Interviewer: The target is an MmcQ/YjbR family DNA-binding protein from Alphaproteobacteria, and the site spans several strands and their neighbouring loops.

Target sequence: MTRTDLIALYEAAIAASGKYPRKGKANPYTSANGHMFSQINKDDQLGIRLPKARQQDLLDSHGAGPFKSYGATMRDYVCLTEEMLGDPALITALLDEGFAFVSAMPPGGKK

Starting 89-residue minibinder: SNKDYVAEMKIKLEEAKELVALEKDPVKKKELEKALKALEKLGEKEKKMTKKTLVRLFSKRFDSLKKITTDKYVLEAVEAMEFILRDSQ

Computed backbone of the complex, before any changes:
């Protein structure tokens, strides 16, 4: 899958939810409540920030492991597999879960 | 390590530099280029600093950029850098 195809898939999944805008230009991401909850890295992988129980569930069900950027593991992120990316409804569902996860956190940002 | 954070931010920084190159206000453009250059130089010194100090200095540069620009995509690139810096392990 090319980066252009991945971005198109990501944007379509975001639009299907309609709850949060896609941010960024060349490096797309989503945020809510002052927290990022999804992003596309330089290696053309989609990461979604999810609760620990869901991280374990997706590791068990799909082999989806941690999400990294230049060797740094991003806290709470699951790296979606190619199999998962073949299921647009799953992508939207996981984005909505990430949105809910960060929306329940204390607001991010200054003070 | 600090090099992992700086490498990820370098990608976002390059996006910000490209967007600033399109800025039409020459005074604002010069200010933004100066601020981005300061961020780049800070990243080159990462091995000489603790993570706590690096986070503090990057945050100062991010705040400076936000005061200069209203460009949506430049602000979003800065926001992404802030999130990555905060949320990396």
């Amino acid at each position: 899958m090319t980066r252009t195809d991945l971005i198109a898939l990501y944007e379509a999944a975001i639009a299907a939810s309609g709850k949060y805008p896609r941010k960024g230009k060349a490096n797309p991401y989503t945020s809510a409540n002052g927290h990022m909850f999804s992003q596309i890295n330089k290696d053309d992988q989609l990461g979604i920030r999810l609760p620990k129980a869901r991280q374990q569930d997706l590791l068990d069900s799909h082999g989806a492991g941690p999400f990294k950027s230049y060797g740094a593991t991003m806290r709470d992120y699951v790296c979606l597999t190619e199999e998962m990316l073949g299921d647009p409804a799953l992508i939207t569902a996981l984005l909505d879960e990430g949105f809910a996860f960060v929306s329940a956190m204390p607001p991010g940002g200054k003070k | 390590s600090n090099k992992d954070y700086v490498a990820e931010m370098k990608i976002k920084l390059e996006e910000a530099k490209e967007l600033v190159a399109l800025e039409k206000d020459p005074v604002k453009k010069k200010e933004l280029e100066k601020a981005l250059k300061a961020l780049e130089k800070l990243g080159e010194k990462e091995k000489k600093m603790t993570k706590k100090t690096l986070v503090r200095l990057f945050s100062k540069r991010f705040d400076s950029l936000k005061k200069i620009t209203t460009d949506k995509y430049v602000l979003e690139a800065v926001e992404a850098m802030e999130f990555i810096l905060r949320d990396s392990q």

How do they meet?

Designer: Mainly through binder helices 1 and 4, with the binder's Phe83 lying against target Tyr29, Ser31 and Gly34 through Met36. All structures and binding effects here come from computation, not measurement. Each step modifies the baseline, the best design so far.

Interviewer: What about A7V, E15L and E79D?

Designer: Binder Ala7 grazes target Tyr70, Glu15 hydrogen-bonds to the target's Lys25–Asn27 loop, and Glu79 engages its Lys23 and Tyr29. The ranking hardly moves. Both glutamates' bonds disappear, but the pose shifts and binder Glu18 pairs with target Lys42, perhaps compensating.

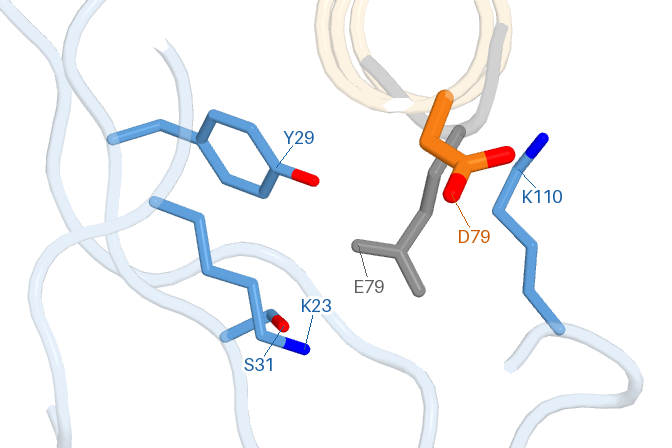
E79D, old side chain gray and new orange, with target Lys23, Tyr29 and Lys110 in blue. Each close-up shows one of several predicted models, with close polar atoms joined by dashes; the description keeps to bonds found in a majority of the models.

Interviewer: R86M and S88T? Arg86 hydrogen-bonds to target Gly34 and His35; Ser88 skims target Ala72 through Arg75.

Designer: That ranks lower. Met86 rests on target Gly109 and Thr88 has no lasting contact, so the lost hydrogen bonds may matter.

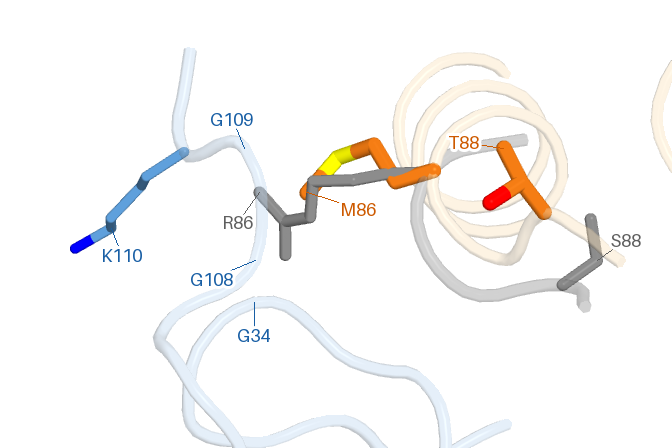
R86M and S88T near target Gly34 and Gly109, old binder overlaid on the new pose.

Interviewer: E76A with R86Y? Besides Arg86, this replaces Glu76, which meets target Lys23 and Tyr29 and hydrogen-bonds to the Gly24 backbone.

Designer: It ranks far lower, with no reliable placement. Removing two polar anchors together may be responsible.

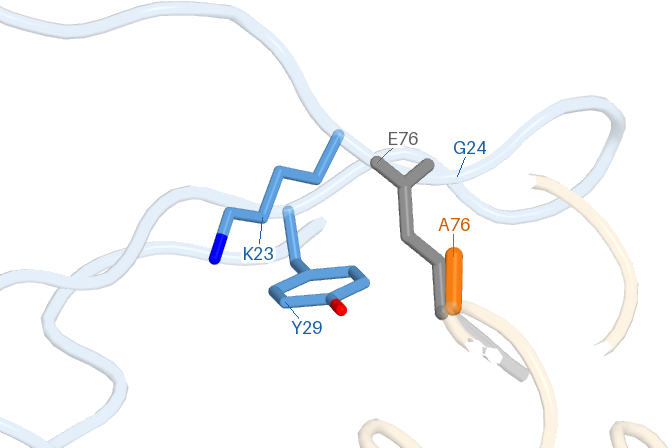
E76A on the earlier pose, with target Lys23, Gly24 and Tyr29.

Interviewer: E8V and D87L? Glu8 touches target Ser69 and Tyr70, while Asp87 salt-bridges target Arg49.

Designer: Far lower, and the pose is uncertain. Leucine cannot pair with arginine's charge, a plausible but unisolated cause.

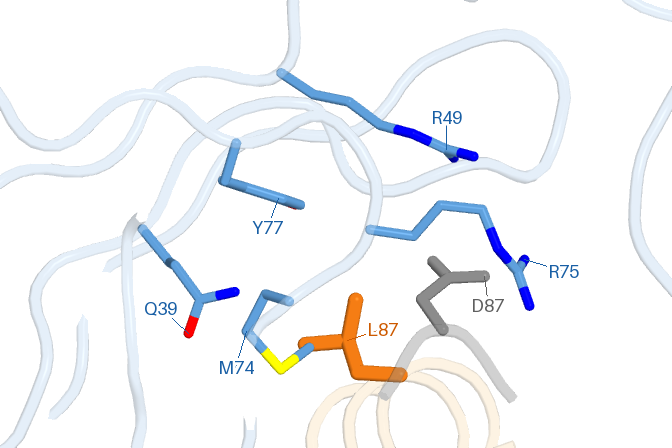
D87L on the earlier pose, with target Arg49, Arg75 and Tyr77.

Interviewer: E15D and E79R, changing the glutamates facing target Asn27 and Lys23?

Designer: The pair ranks lower. In a different pose, Asp15 still bonds to the target loop's backbone, but Arg79 finds no steady partner, possibly repelled by the lysine.

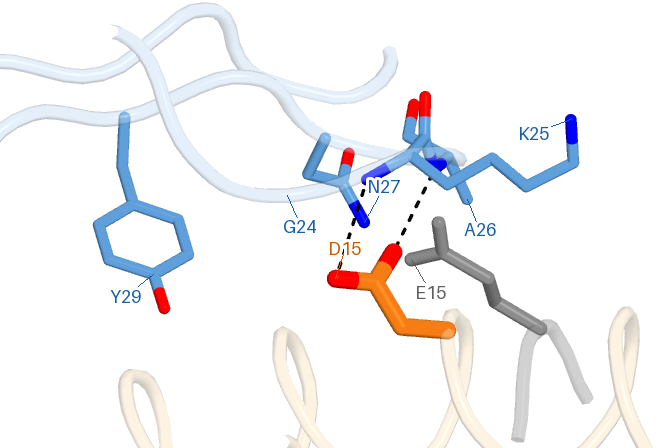
E15D beside target Gly24 through Asn27.

Interviewer: E15K and E76Y, where both glutamates bond to that loop's backbone?

Designer: This ranks far lower, without a dependable pose. Neither replacement offers a carboxylate to accept backbone hydrogen bonds, which may explain it.

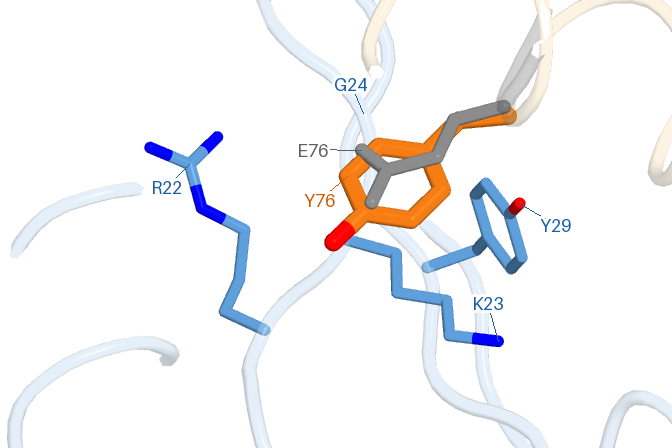
E76Y on the earlier pose, with target Lys23, Gly24 and Tyr29.

Interviewer: E8F, E79D and Q89N? The originals contact target Tyr70, Lys23 and Thr73, respectively.

Designer: About level. Phe8 meets target Tyr70, Asp79 moves to target Lys111, and Asn89 keeps its backbone bond while hydrogen-bonding to target Arg75. Gains may offset losses.

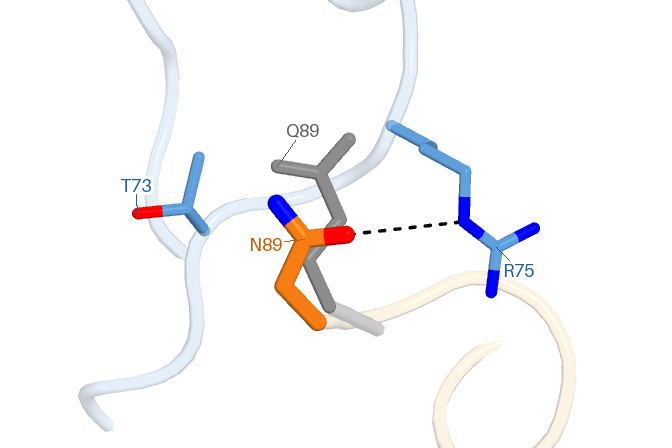
Q89N with target Thr73 and Arg75.

Interviewer: E15Q and E76K, again at the loop-binding glutamates?

Designer: The design ranks far lower and cannot be placed confidently. A positive charge beside target Lys23 is probably unwelcome.

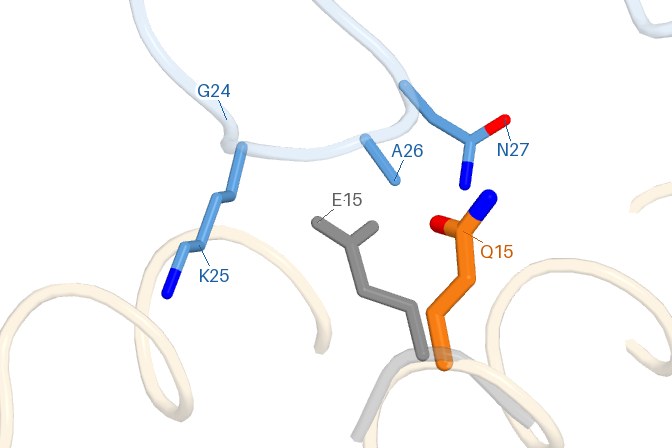
E15Q on the earlier pose, with target Gly24 through Asn27.

Interviewer: And E15Y and E76K there, plus Q89L, where glutamine leans on target Arg75?

Designer: Also far lower, with no trustworthy pose. The shared charge reversal is suspect, though never tested alone. The starting design remains the baseline.

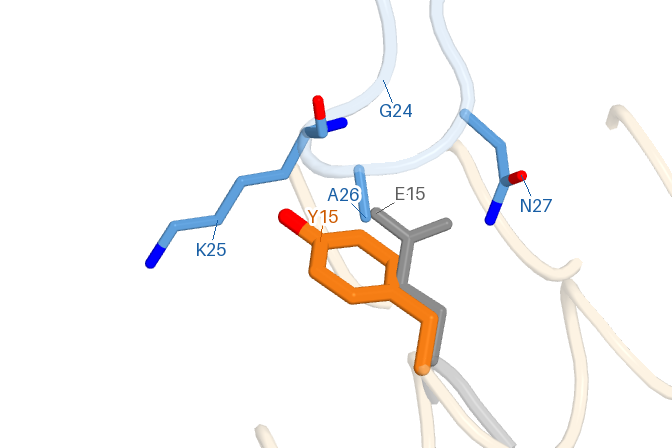
E15Y on the earlier pose, with target Gly24 through Asn27.

Interviewer: I11L and K12I, in helix 1? Ile11 touches target Lys42 and Tyr70; Lys12 touches target Asn27.

Designer: This ranks far higher and becomes the baseline. Leu11 only brushes target Lys42 and Ile12 has no steady partner, so their contacts don't explain it. The helix may settle differently: binder Ser1 and Tyr5 reach target Tyr70, and binder Glu8 salt-bridges target Lys42.

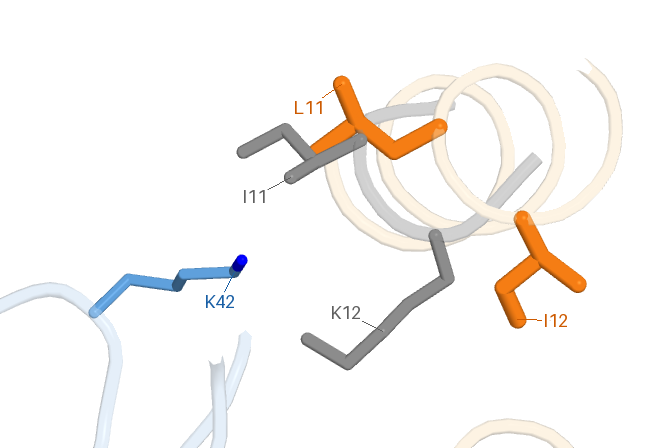
I11L and K12I near target Lys42, old binder overlaid on the new pose.

Interviewer: S1D and Y73D? Ser1 has a backbone bond to target Tyr70, and Tyr73 lies on target Gly24 and Lys25.

Designer: They rank lower. Asp1 disengages, Asp73 scarcely reaches target Lys25, and binder Glu8 loses its salt bridge, all possible contributors.

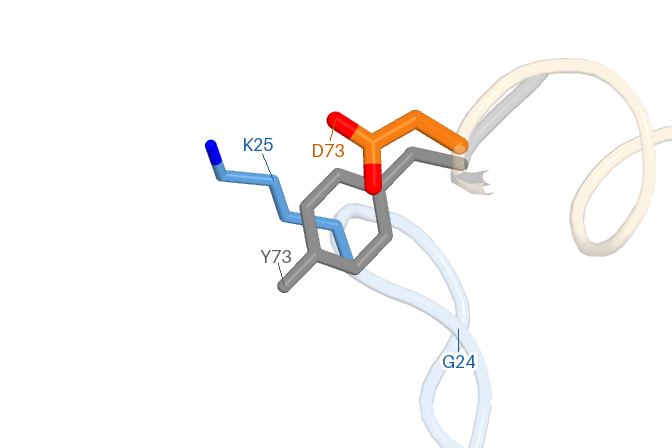
Y73D with target Gly24 and Lys25.

Interviewer: E8F, S59L and Y73D? Glu8 bonds to target Lys42 and Tyr70, Ser59 in helix 3 has no steady contact, and Tyr73 covers target Lys25.

Designer: The trio ranks higher and is carried forward. Phe8 packs against target Tyr70 and Ala72, Asp73 salt-bridges target Lys25, and Leu59 stays uninvolved. Binder Leu11 and Ile12 join around that tyrosine, while binder Glu15 takes over target Lys42. Earlier combinations containing E8F or Y73D bring no gain, so context seems important.

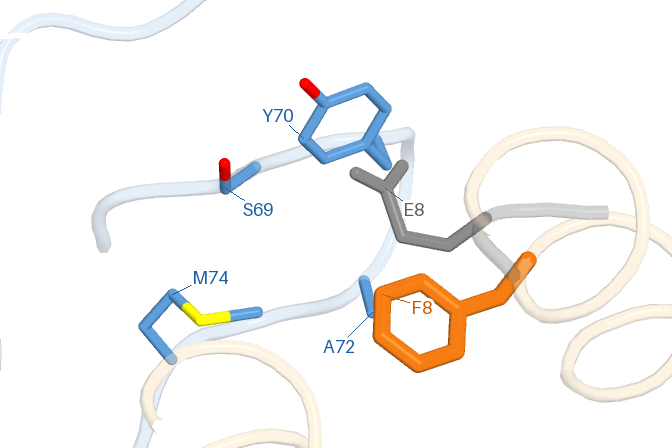
E8F near target Tyr70 and Ala72, old binder overlaid on the new pose.

Interviewer: F8K and Q89G, replacing the ring on target Tyr70 and the side chain on target Arg75?

Designer: That ranks far lower. Lys8 makes only glancing contact, and Gly89 keeps just the backbone bond to target Thr73. Lost packing at both ends is the likely cost.

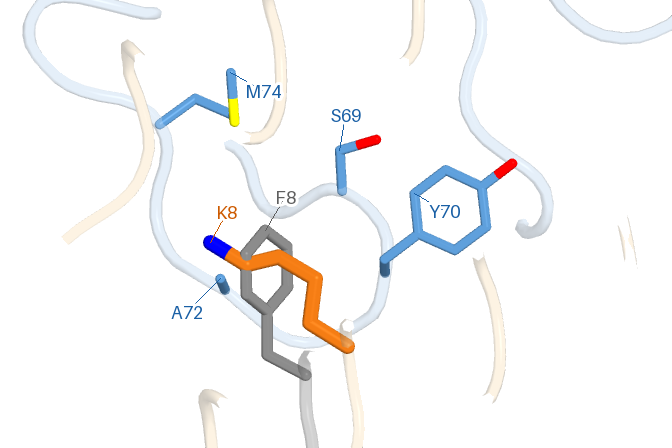
F8K with target Tyr70 and Ala72.

Interviewer: E76I and S88D? Glu76 holds target Gly24, and Ser88's backbone bonds to target Arg75.

Designer: Far lower, with no convincing pose. Isoleucine's side chain cannot hydrogen-bond, which again suggests Glu76 matters.

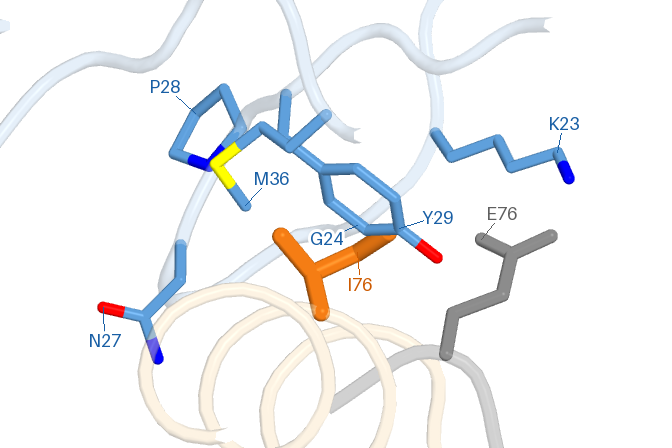
E76I on the earlier pose, with target Lys23, Gly24 and Tyr29.

Interviewer: L11Q and R86M? Leu11 touches target Tyr70, and Arg86 now bonds through its backbone to target Arg75.

Designer: The rank is essentially unchanged, so the baseline stays. Both contacts survive. Arg86 already lacks its original hydrogen bonds, perhaps making it easier to replace.

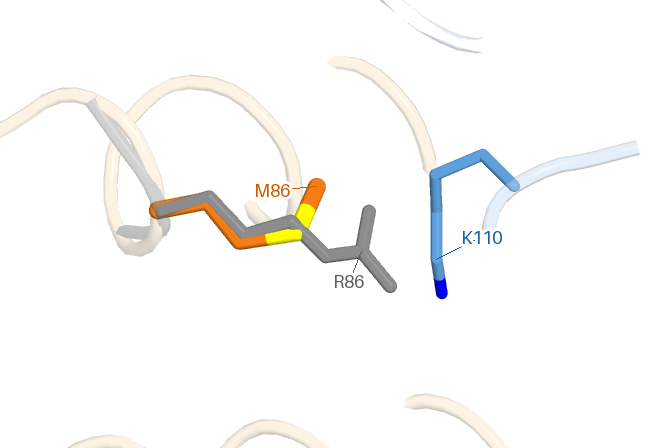
R86M with target Lys110.

Interviewer: F8Y, E76D and E79F, at the contacts with target Tyr70, Gly24 and Lys23?

Designer: Together they rank far lower. Tyr8 packs as before, and the shorter Asp76 still bonds to target Gly24, but Phe79 turns to target Lys111. Positions 76 and 79 both lose target Lys23 and Tyr29, probably the main damage.

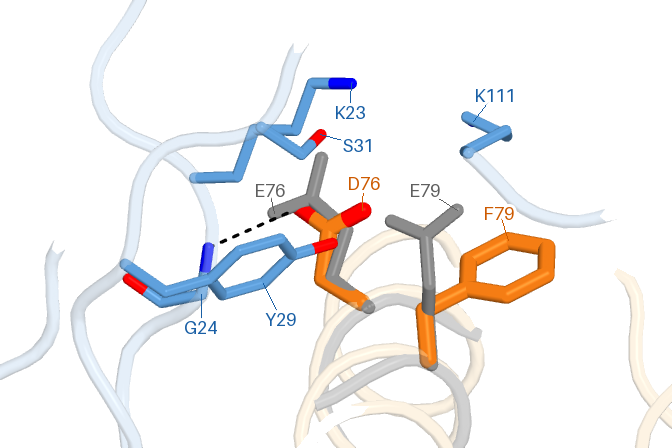
E76D and E79F with target Lys23, Gly24, Tyr29 and Lys111.

Interviewer: L65M and R86I? Leu65 in helix 3 has no stable target contact; Arg86 has that backbone bond.

Designer: This ranks higher, and both substitutions are kept. Met65 remains off the interface, while Ile86 retains the bond and packs against target Lys110. Removing a positive charge there may help, although binder Lys66 now approaches that lysine, and the previous R86M combination gains nothing. Isoleucine's shape or Met65 could contribute.

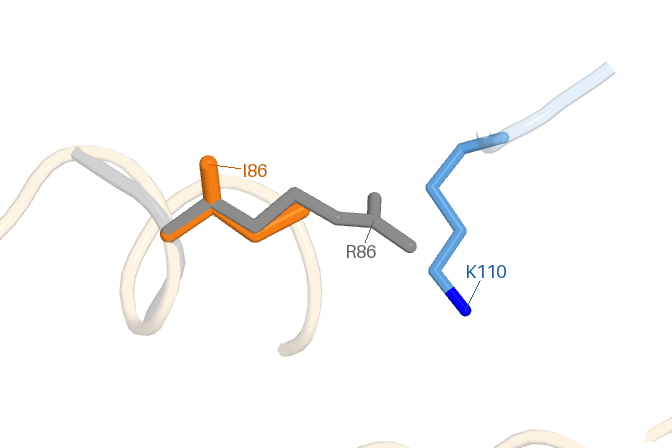
R86I with target Lys110.

Interviewer: L11F and I84W? Both originals touch target Tyr70, and Ile84 also meets target Gln39 and Met74.

Designer: The result ranks lower. Phe11 keeps its contact and Trp84 hydrogen-bonds to target Gln39, yet binder Ile12 and Met81 lose target Tyr70. The larger rings may crowd their neighbours out.

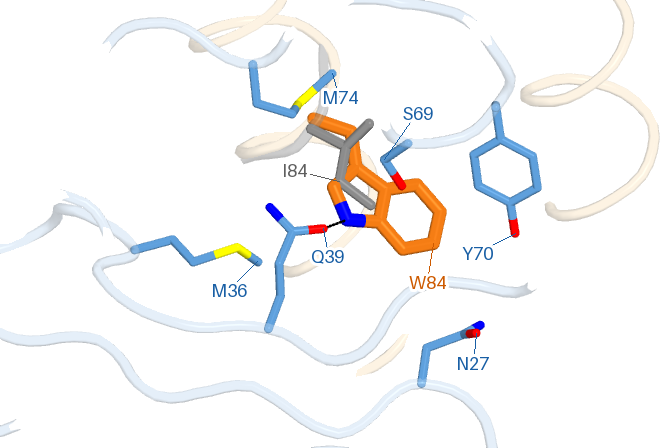
I84W with target Asn27, Met36, Gln39 and Tyr70.

Interviewer: Which design is best overall?

Designer: The one carrying E8F, I11L, K12I, S59L, L65M, Y73D and R86I. It ranks far higher than the start, with a confidently predicted interface.

Its sequence: SNKDYVAFMKLILEEAKELVALEKDPVKKKELEKALKALEKLGEKEKKMTKKTLVRLFLKRFDSMKKITTDKDVLEAVEAMEFILIDSQ

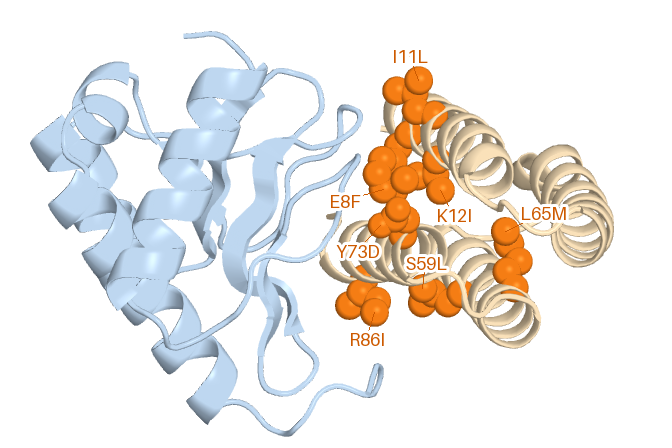
The final complex, target pale blue and binder pale orange, with changed side chains as orange spheres.

Interviewer: What does this target want from a binder?

Designer: The predictions favor hydrophobic packing bordered by acids. Binder Phe8, Leu11, Ile12, Met81 and Ile84 surround target Tyr70, while binder Ala80 and Phe83 cover target Tyr29, and binder Ile86 meets target Lys110. Binder Glu15, Asp73, Glu79, Glu82 and Asp87 pair with target Lys42, Lys25, Lys23, Lys110 and Arg49, respectively, and the binder's tail makes backbone bonds to target Thr73 and Arg75.

They most consistently favor keeping binder Glu76, since every step replacing it ranks far lower. They also argue against positive charge at binder positions 8 and 79, leucine at 87, and larger rings at 11 and 84 together. Because substitutions always come in groups, each single-position preference remains an inference.